User: The target is a bacterial single-stranded DNA-binding protein: MSRIIIRKAIAQQRSVKGKNGTTYNFNEQNAALEKDGEDFPHPFRVRLADGQAPYPAGDYAVAPASFEIGQFGDLVIGRRLQLVPIMPAANPAAPK

The starting design is an 89-residue minibinder: SIREQLKRQFRRAEKRLERFIKAKDKLGPDDDPAAVKEVVRLIEEQKDTVKYVRKNLGGEEIQIFIFLVDLNNDLSDIAKILDVPDDNQ

Modelled complex:
């Protein structure tokens, strides 16, 4: 199972002005993919919807709902990943 | 298969990046320096992402998918900044 790491619950807003003068706003969160055999996780960004709260710090997997099927049955690579927290196998909340 | 579809989407993304590099090369002194700087930065970042995905096309499908989503987002941003058609198919 791929392991996605969120270090900070911080969304970063980024505005760019295009060639045509239009201002584009992006709402993103830094993440990284942890892969066995690599010294460091590989960074990527998660695009957030307008008004979406950033994910809390923690470890995540990609939700199956992130895969979209187009009107012709093809896989659609959309703009957003949906992440779900990875729960520890042994729950430390068990009573003493 | 999902892997074949992921590979097809990756090849489309590679072609999109090649087109955007050519469009970026046509930018000149009349273009906004901040927009030029941002699109150059994004293109270089996507070249690195493409190299990583290419090395990992035999790996876990979900890893390929994660980086294709990131790549497609950044390519769409590049197309907007350049004001060029975005053929994401």
């Amino acid at each position: 199972m791929s392991r996605i790491i969120i270090r900070k619950a911080i969304a970063q807003q980024r505005s760019v002005k295009g060639k045509n003068g239009t201002t584009y706003n992006f709402n993103e969160q830094n993440a990284a993919l942890e892969k066995d055999g690599e010294d460091f996780p590989h960074p990527f960004r998660v695009r957030l919807a307008d008004g979406q709260a950033p994910y809390p710090a923690g470890d995540y997997a990609v939700a199956p709902a992130s895969f979209e099927i187009g009107q012709f049955g093809d896989l659609v690579i959309g703009r957003r990943l949906q992440l779900v927290p990875i729960m520890p196998a042994a729950n430390p909340a068990a009573p003493k | 298969s999902i892997r074949e579809q992921l590979k097809r989407q990756f090849r489309r993304a590679e072609k999109r990046l090649e087109r955007f590099i050519k469009a970026k090369d046509k930018l000149g002194p009349d273009d906004d320096p901040a927009a030029v700087k941002e699109v150059v930065r994004l293109i270089e970042e996507q070249k690195d992402t493409v190299k990583y995905v290419r090395k990992n096309l035999g790996g876990e499908e979900i890893q390929i998918f994660i980086f294709l989503v990131d790549l497609n987002n950044d390519l769409s941003d590049i197309a907007k900044i350049l004001d060029v058609p975005d053929d994401n198919q």

Where do they meet?

Expert: Binder helix 3 lies across a hydrophobic patch that includes the target's Ile4, Leu33, Phe44, Val62, Ile77 and Leu81, then passes its Arg45 and Arg47. Helices 1 and 2 add flanking contacts. All structures and binding effects here are computed, not measured. Each mutant is made from and compared with the incumbent, the best design so far.

User: Does the I2V+D74W mutant bind more tightly than the starting design?

Expert: No, predicted binding is weaker. Binder Trp74 lies against target Phe26, Glu28, Arg45 and Arg47, but gives up the aspartate's salt bridge to Arg45. That loss is a plausible cause, since binder position 2 makes no lasting contact either way, though neither edit is isolated.

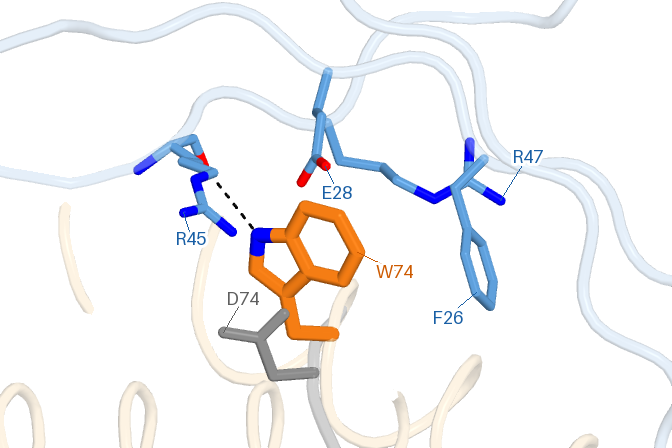
D74W beside target Phe26, Glu28, Arg45 and Arg47, with the old side chain gray, the new one orange and target residues blue. Only one of the repeated predictions is pictured each time, with dashes for its possible hydrogen bonds; only those that persist from model to model count as bonds in the text.

User: Would D77K be a gain or a loss for binding?

Expert: Neither, by prediction. Binder Asp77 pairs with target Arg47 but sits near the like-charged Glu28. Lysine pairs with Glu28 but sits near target Arg45, so the trade appears even.

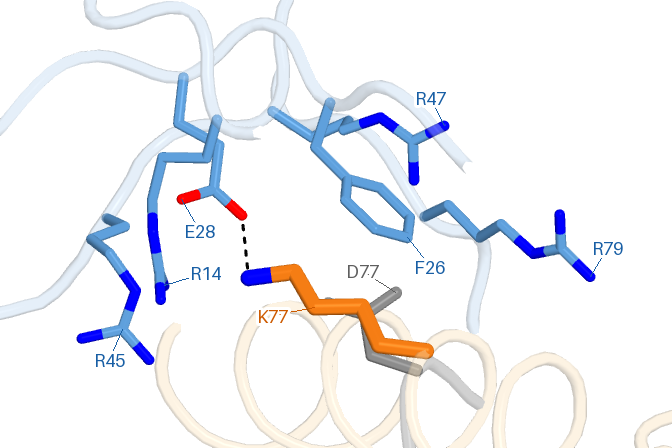
D77K with target Phe26, Glu28, Arg45 and Arg47.

User: Does D70Y make the binder stick better?

Expert: Yes, it improves predicted binding. Binder Asp70 touches only target Phe44, whereas tyrosine reaches Arg45 too. A ring probably suits this spot, offering a broad surface to both neighbours without burying a charge. This mutant becomes the incumbent.

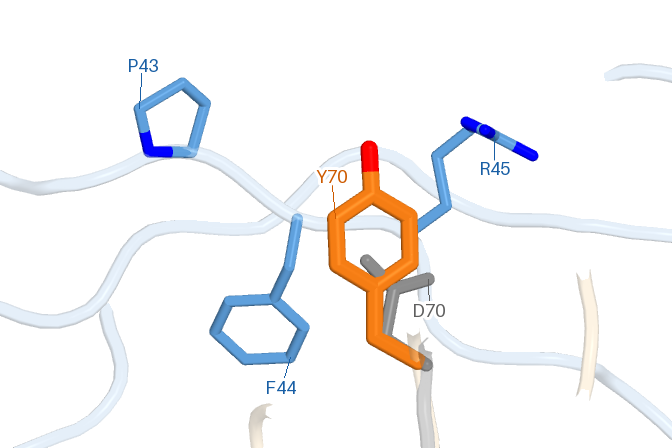
D70Y with target Pro43, Phe44 and Arg45.

User: Assess whether K80A damages binding.

Expert: It doesn't; modelled binding is stable. Binder Ala80 still touches target Tyr24, adds a backbone hydrogen bond to it and removes a positive charge near target Arg79. The long lysine seems dispensable, but a tie leaves the incumbent in place.

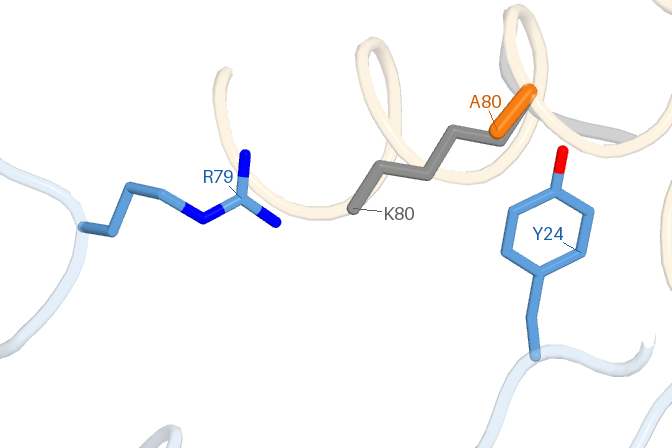
K80A with target Tyr24 and Arg79.

User: Does the F65H mutant bind more tightly than the incumbent?

Expert: No, computed binding is essentially unchanged. Histidine keeps the phenylalanine's contacts with target Ser66, Phe67 and Ile77, losing only Leu81. A smaller, more polar ring apparently suffices.

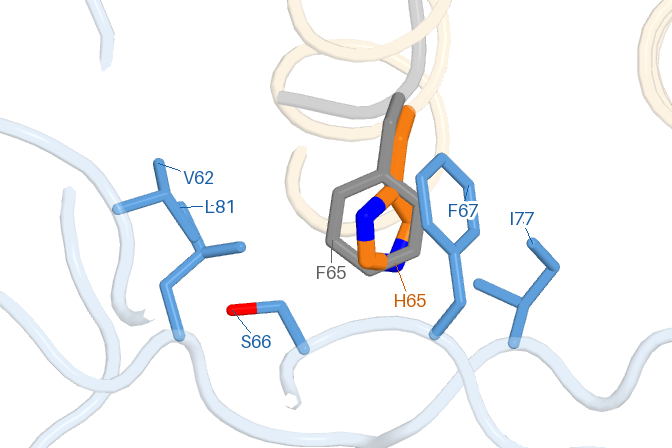
F65H with target Ser66, Phe67, Ile77 and Leu81.

User: Is I62F+Y70L a gain or a loss?

Expert: A large predicted loss. Binder Phe62 keeps target Val62 but loses target Phe67, while binder Leu70 keeps target Phe44 and trades Arg45 for Leu81. Between them, binder Phe65 and Ile66 also lose hydrophobic contacts, suggesting that the helix sits less snugly. Either edit could be responsible.

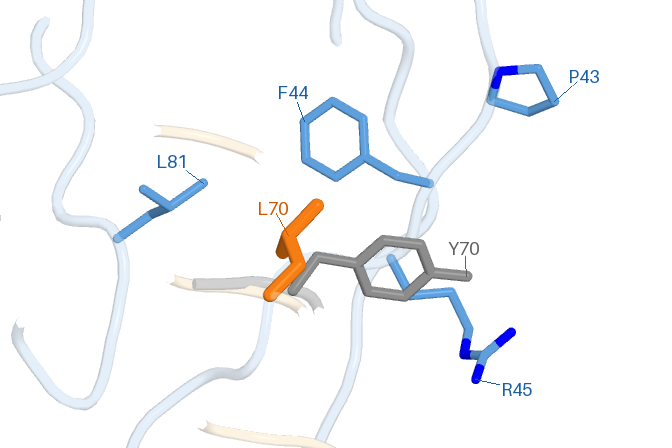
Y70L with target Phe44, Arg45 and Leu81.

User: Does L68R+S76T improve the binder's grip?

Expert: No, expected binding stays roughly where it is. Binder Arg68 rests on target Ile77 as leucine does, presumably through its aliphatic stem. Binder Thr76 drops the serine's hydrogen bond to target Arg79, with no evident net cost.

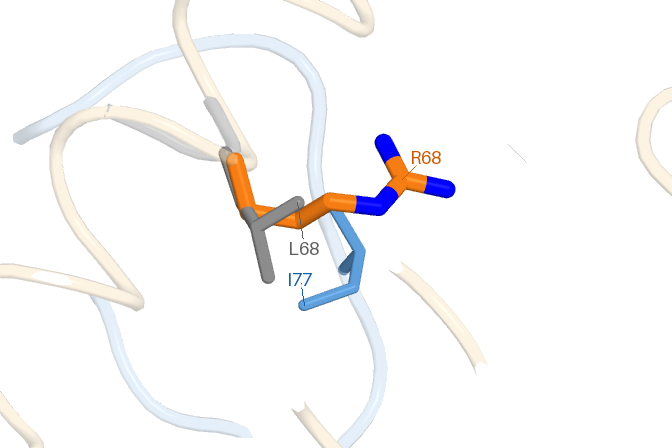
L68R with target Ile77.

User: Assess whether I66L harms binding.

Expert: It doesn't; predicted binding holds steady. Leucine retains target Ile4, Phe44 and Leu81 and exchanges Val62 for Leu33. The patch seems to accept either shape of this hydrophobic side chain.

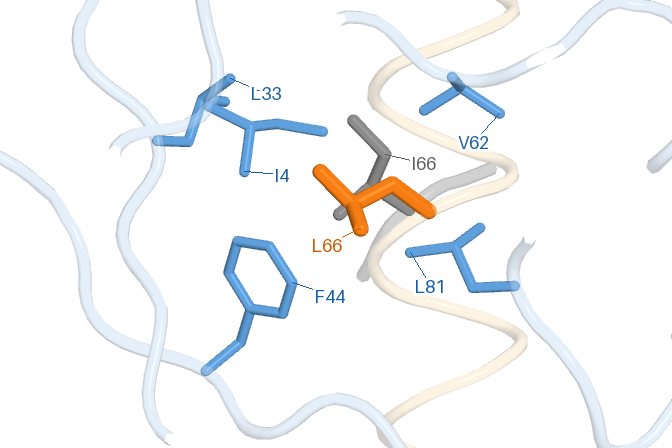
I66L with target Ile4, Leu33, Phe44, Val62 and Leu81.

User: Is binding tighter with Q5Y+Y70L?

Expert: No, it is predicted to be far weaker. Binder Tyr5 keeps a hydrogen bond to the backbone of target Leu75, but binder Leu6 and Gln9 lose their hold on that residue. Binder Leu70 again lacks the contact with target Arg45. Two large losses sharing Y70L make it suspect, although each includes another edit.

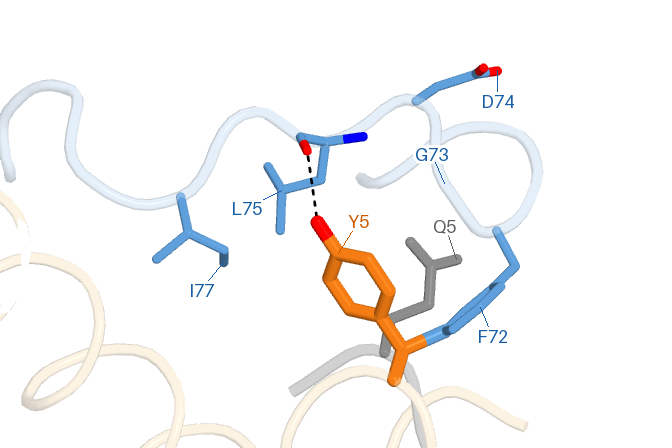
Q5Y with target Asp74, Leu75 and Ile77.

User: Would I62V+N72I be a gain or a loss?

Expert: Neither one, as modelled. The shorter valine at binder position 62 no longer reaches target Phe67, while binder Ile72 settles against target Ile77, which asparagine only grazes. The effects may be small, or they may cancel.

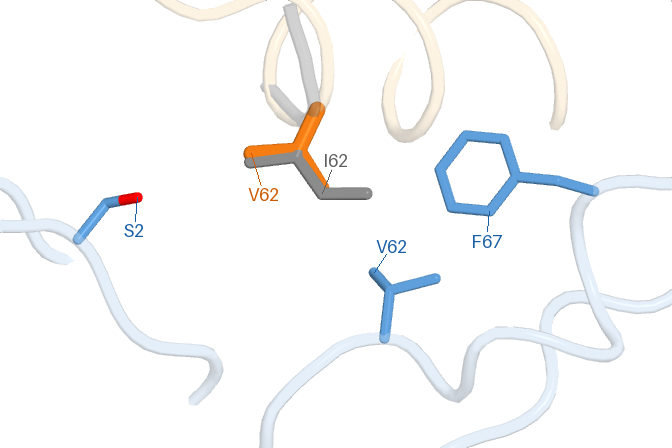
I62V with target Ser2, Val62 and Phe67.

User: Does F67V make the binder stick better?

Expert: No, it makes predicted binding worse. Binder Phe67 spans target Leu33, His42 and Phe44, while valine merely brushes Leu33. It is probably too short to cover this surface.

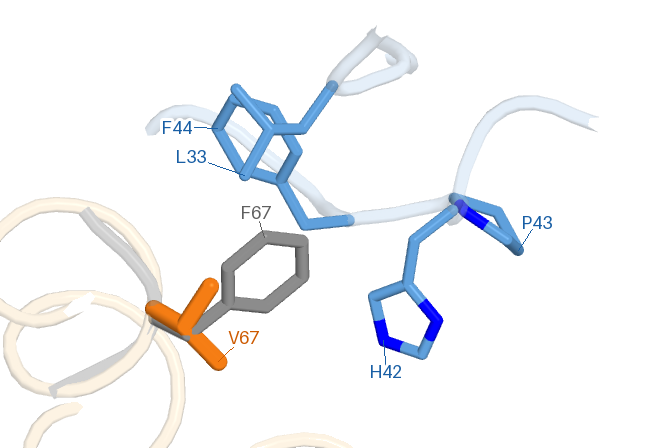
F67V with target Leu33, His42 and Phe44.

User: Assess whether K51S damages binding.

Expert: It doesn't; computed binding is stable. Neither lysine nor serine at this position on binder helix 2 makes a persistent target contact, which likely explains the indifference.

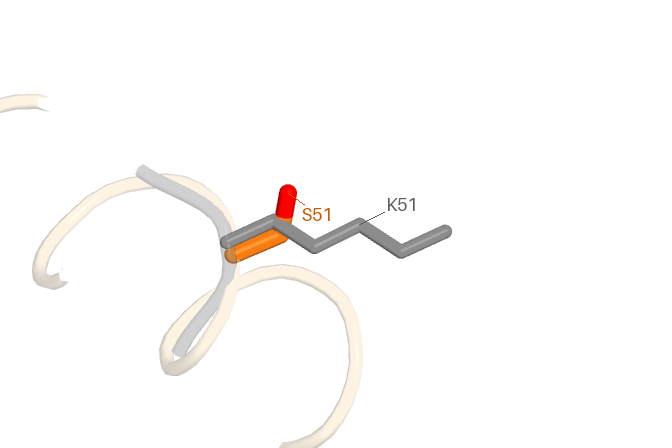
K51S, with no target residue near enough to draw.

User: Does the I81T mutant bind more tightly?

Expert: No, predicted binding is about the same. Binder Ile81 rests on target Val16 and shares a backbone hydrogen bond with target Lys19. Threonine only skims that stretch, so this end of helix 3 may contribute little.

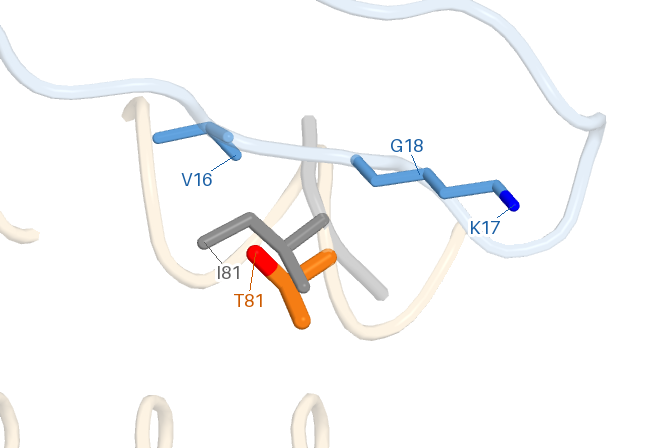
I81T with target Val16, Lys17 and Gly18.

User: Is Q63V+V69N a gain or a loss?

Expert: A predicted gain. Binder Val63 keeps target Leu33 but gives up the glutamine's hydrogen bond to Lys35. Binder Asn69 keeps target Leu81, shifts from Ile77 to Gly78 and hydrogen-bonds to the backbone of Arg79. An amide can satisfy a loop's exposed backbone as valine cannot, and valine may suit the nonpolar Leu33, but the credit belongs to the pair. Both edits join D70Y in the incumbent.

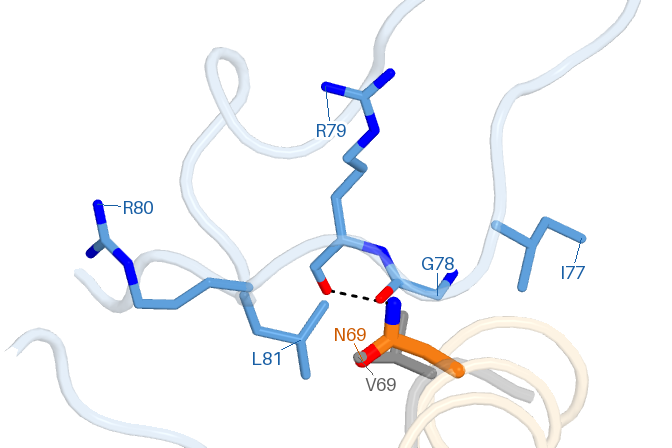
V69N with target Ile77, Gly78, Arg79 and Leu81.

User: Does A35M+E44K help the binder hold on?

Expert: No, modelled binding stays about level. On helix 2, binder Met35 reaches target Lys19, where alanine only grazes Val16 and Lys17. Binder Leu27 loses Lys19, however, so one contact may simply replace another. Binder position 44 has no stable partner with either charge.

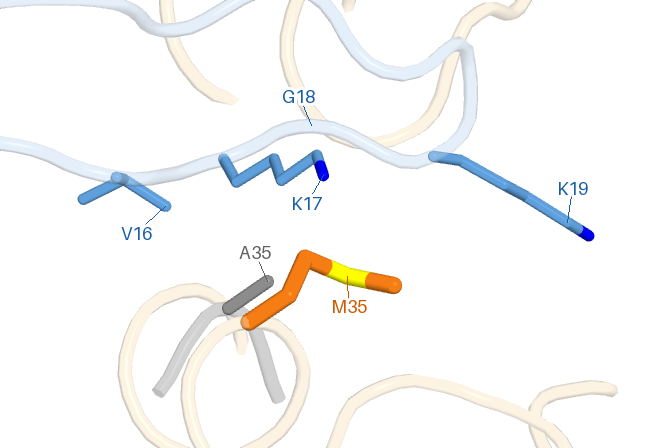
A35M with target Val16, Lys17, Gly18 and Lys19.

User: Assess whether D32Y+N56D hurts binding.

Expert: It doesn't; expected binding is stable. Tyr32, in a binder loop, meets target Lys19, and binder Asp56 turns a hydrogen bond with target Lys35 into a salt bridge. Contacts with flexible lysines often add little, which may apply here.

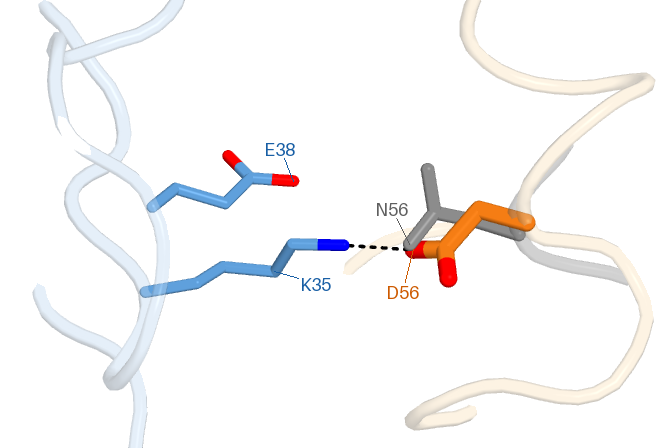
N56D with target Lys35 and Glu38.

User: Does E38D+I81W bind more tightly than the incumbent?

Expert: No, computed binding is weaker. Shortening binder Glu38 removes its salt bridge to target Arg14 and its contact with Val16. Binder Trp81 keeps target Val16 but loses the backbone bond to Lys19. Since I81T loosens that stretch harmlessly, the lost salt bridge is a reasonable suspect, though tryptophan's bulk could also matter.

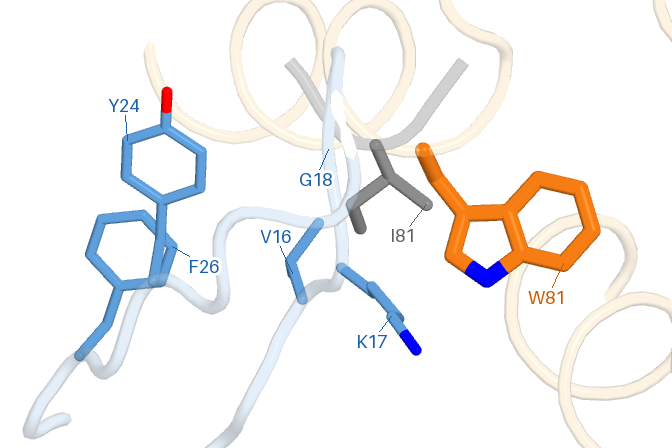
I81W with target Val16, Lys17, Tyr24 and Phe26.

User: Would D83G be a gain or a loss?

Expert: Neither, by prediction. Binder Asp83, in the loop after helix 3, touches target Asn20, while glycine just brushes Lys19. This peripheral contact looks expendable.

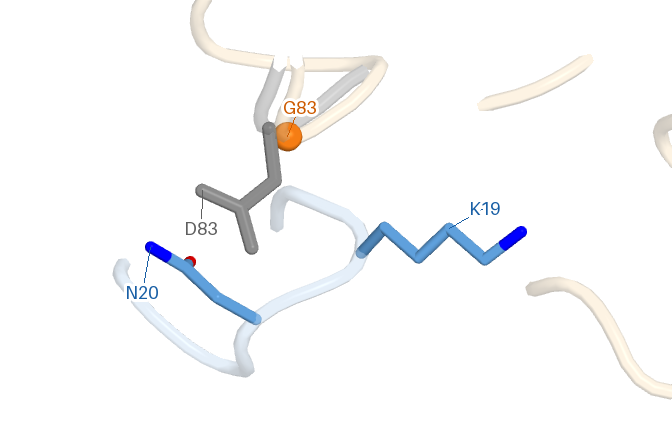
D83G with target Lys19 and Asn20.

User: Does F67M make the binder stick better?

Expert: No, predicted binding stays roughly where it is. Methionine reaches target Leu33, His42 and Phe44, just as phenylalanine does. Set beside F67V, this suggests that binder position 67 needs hydrophobic reach more than an aromatic ring.

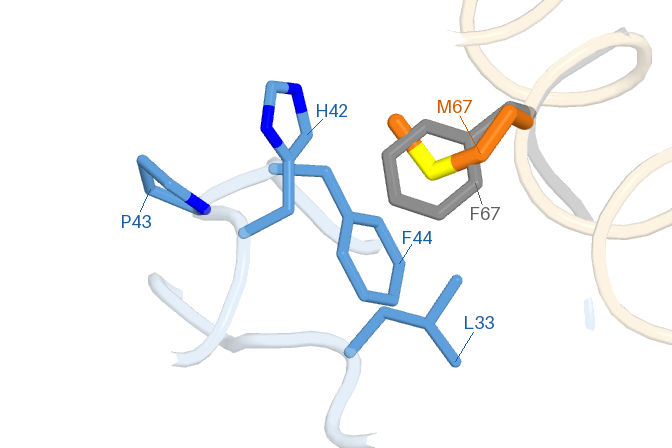
F67M with target Leu33, His42 and Phe44.

User: Which design ranks highest overall?

Expert: The incumbent carrying Q63V+V69N+D70Y, which is predicted to bind far better than the start and has a confidently modelled interface.

Its sequence is: SIREQLKRQFRRAEKRLERFIKAKDKLGPDDDPAAVKEVVRLIEEQKDTVKYVRKNLGGEEIVIFIFLNYLNNDLSDIAKILDVPDDNQ

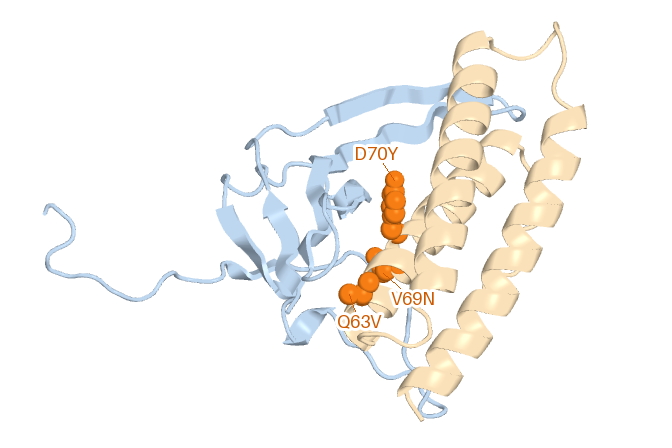
The final complex, with the target pale blue, the binder pale orange and the side chains changed by Q63V+V69N+D70Y as orange spheres.

User: What does this target want from a binder?

Expert: The predictions favor a helix 3 that covers the hydrophobic patch with binder Ile62, Phe65, Ile66 and Phe67. There is some latitude, since histidine serves at 65, leucine at 66 and methionine at 67. They favor tyrosine at binder position 70, against target Phe44 and Arg45, and binder Val63 together with Asn69, which bonds to the target's loop backbone.

Around that core, they favor keeping binder Glu38 and Asp74 opposite target Arg14 and Arg45, although that evidence comes from paired edits. Binder positions 51, 77, 80, 81 and 83 each tolerate a single edit without predicted benefit.

The changes to avoid are a short side chain at binder position 67 and, less certainly, leucine at 70 or edits that break those two salt bridges.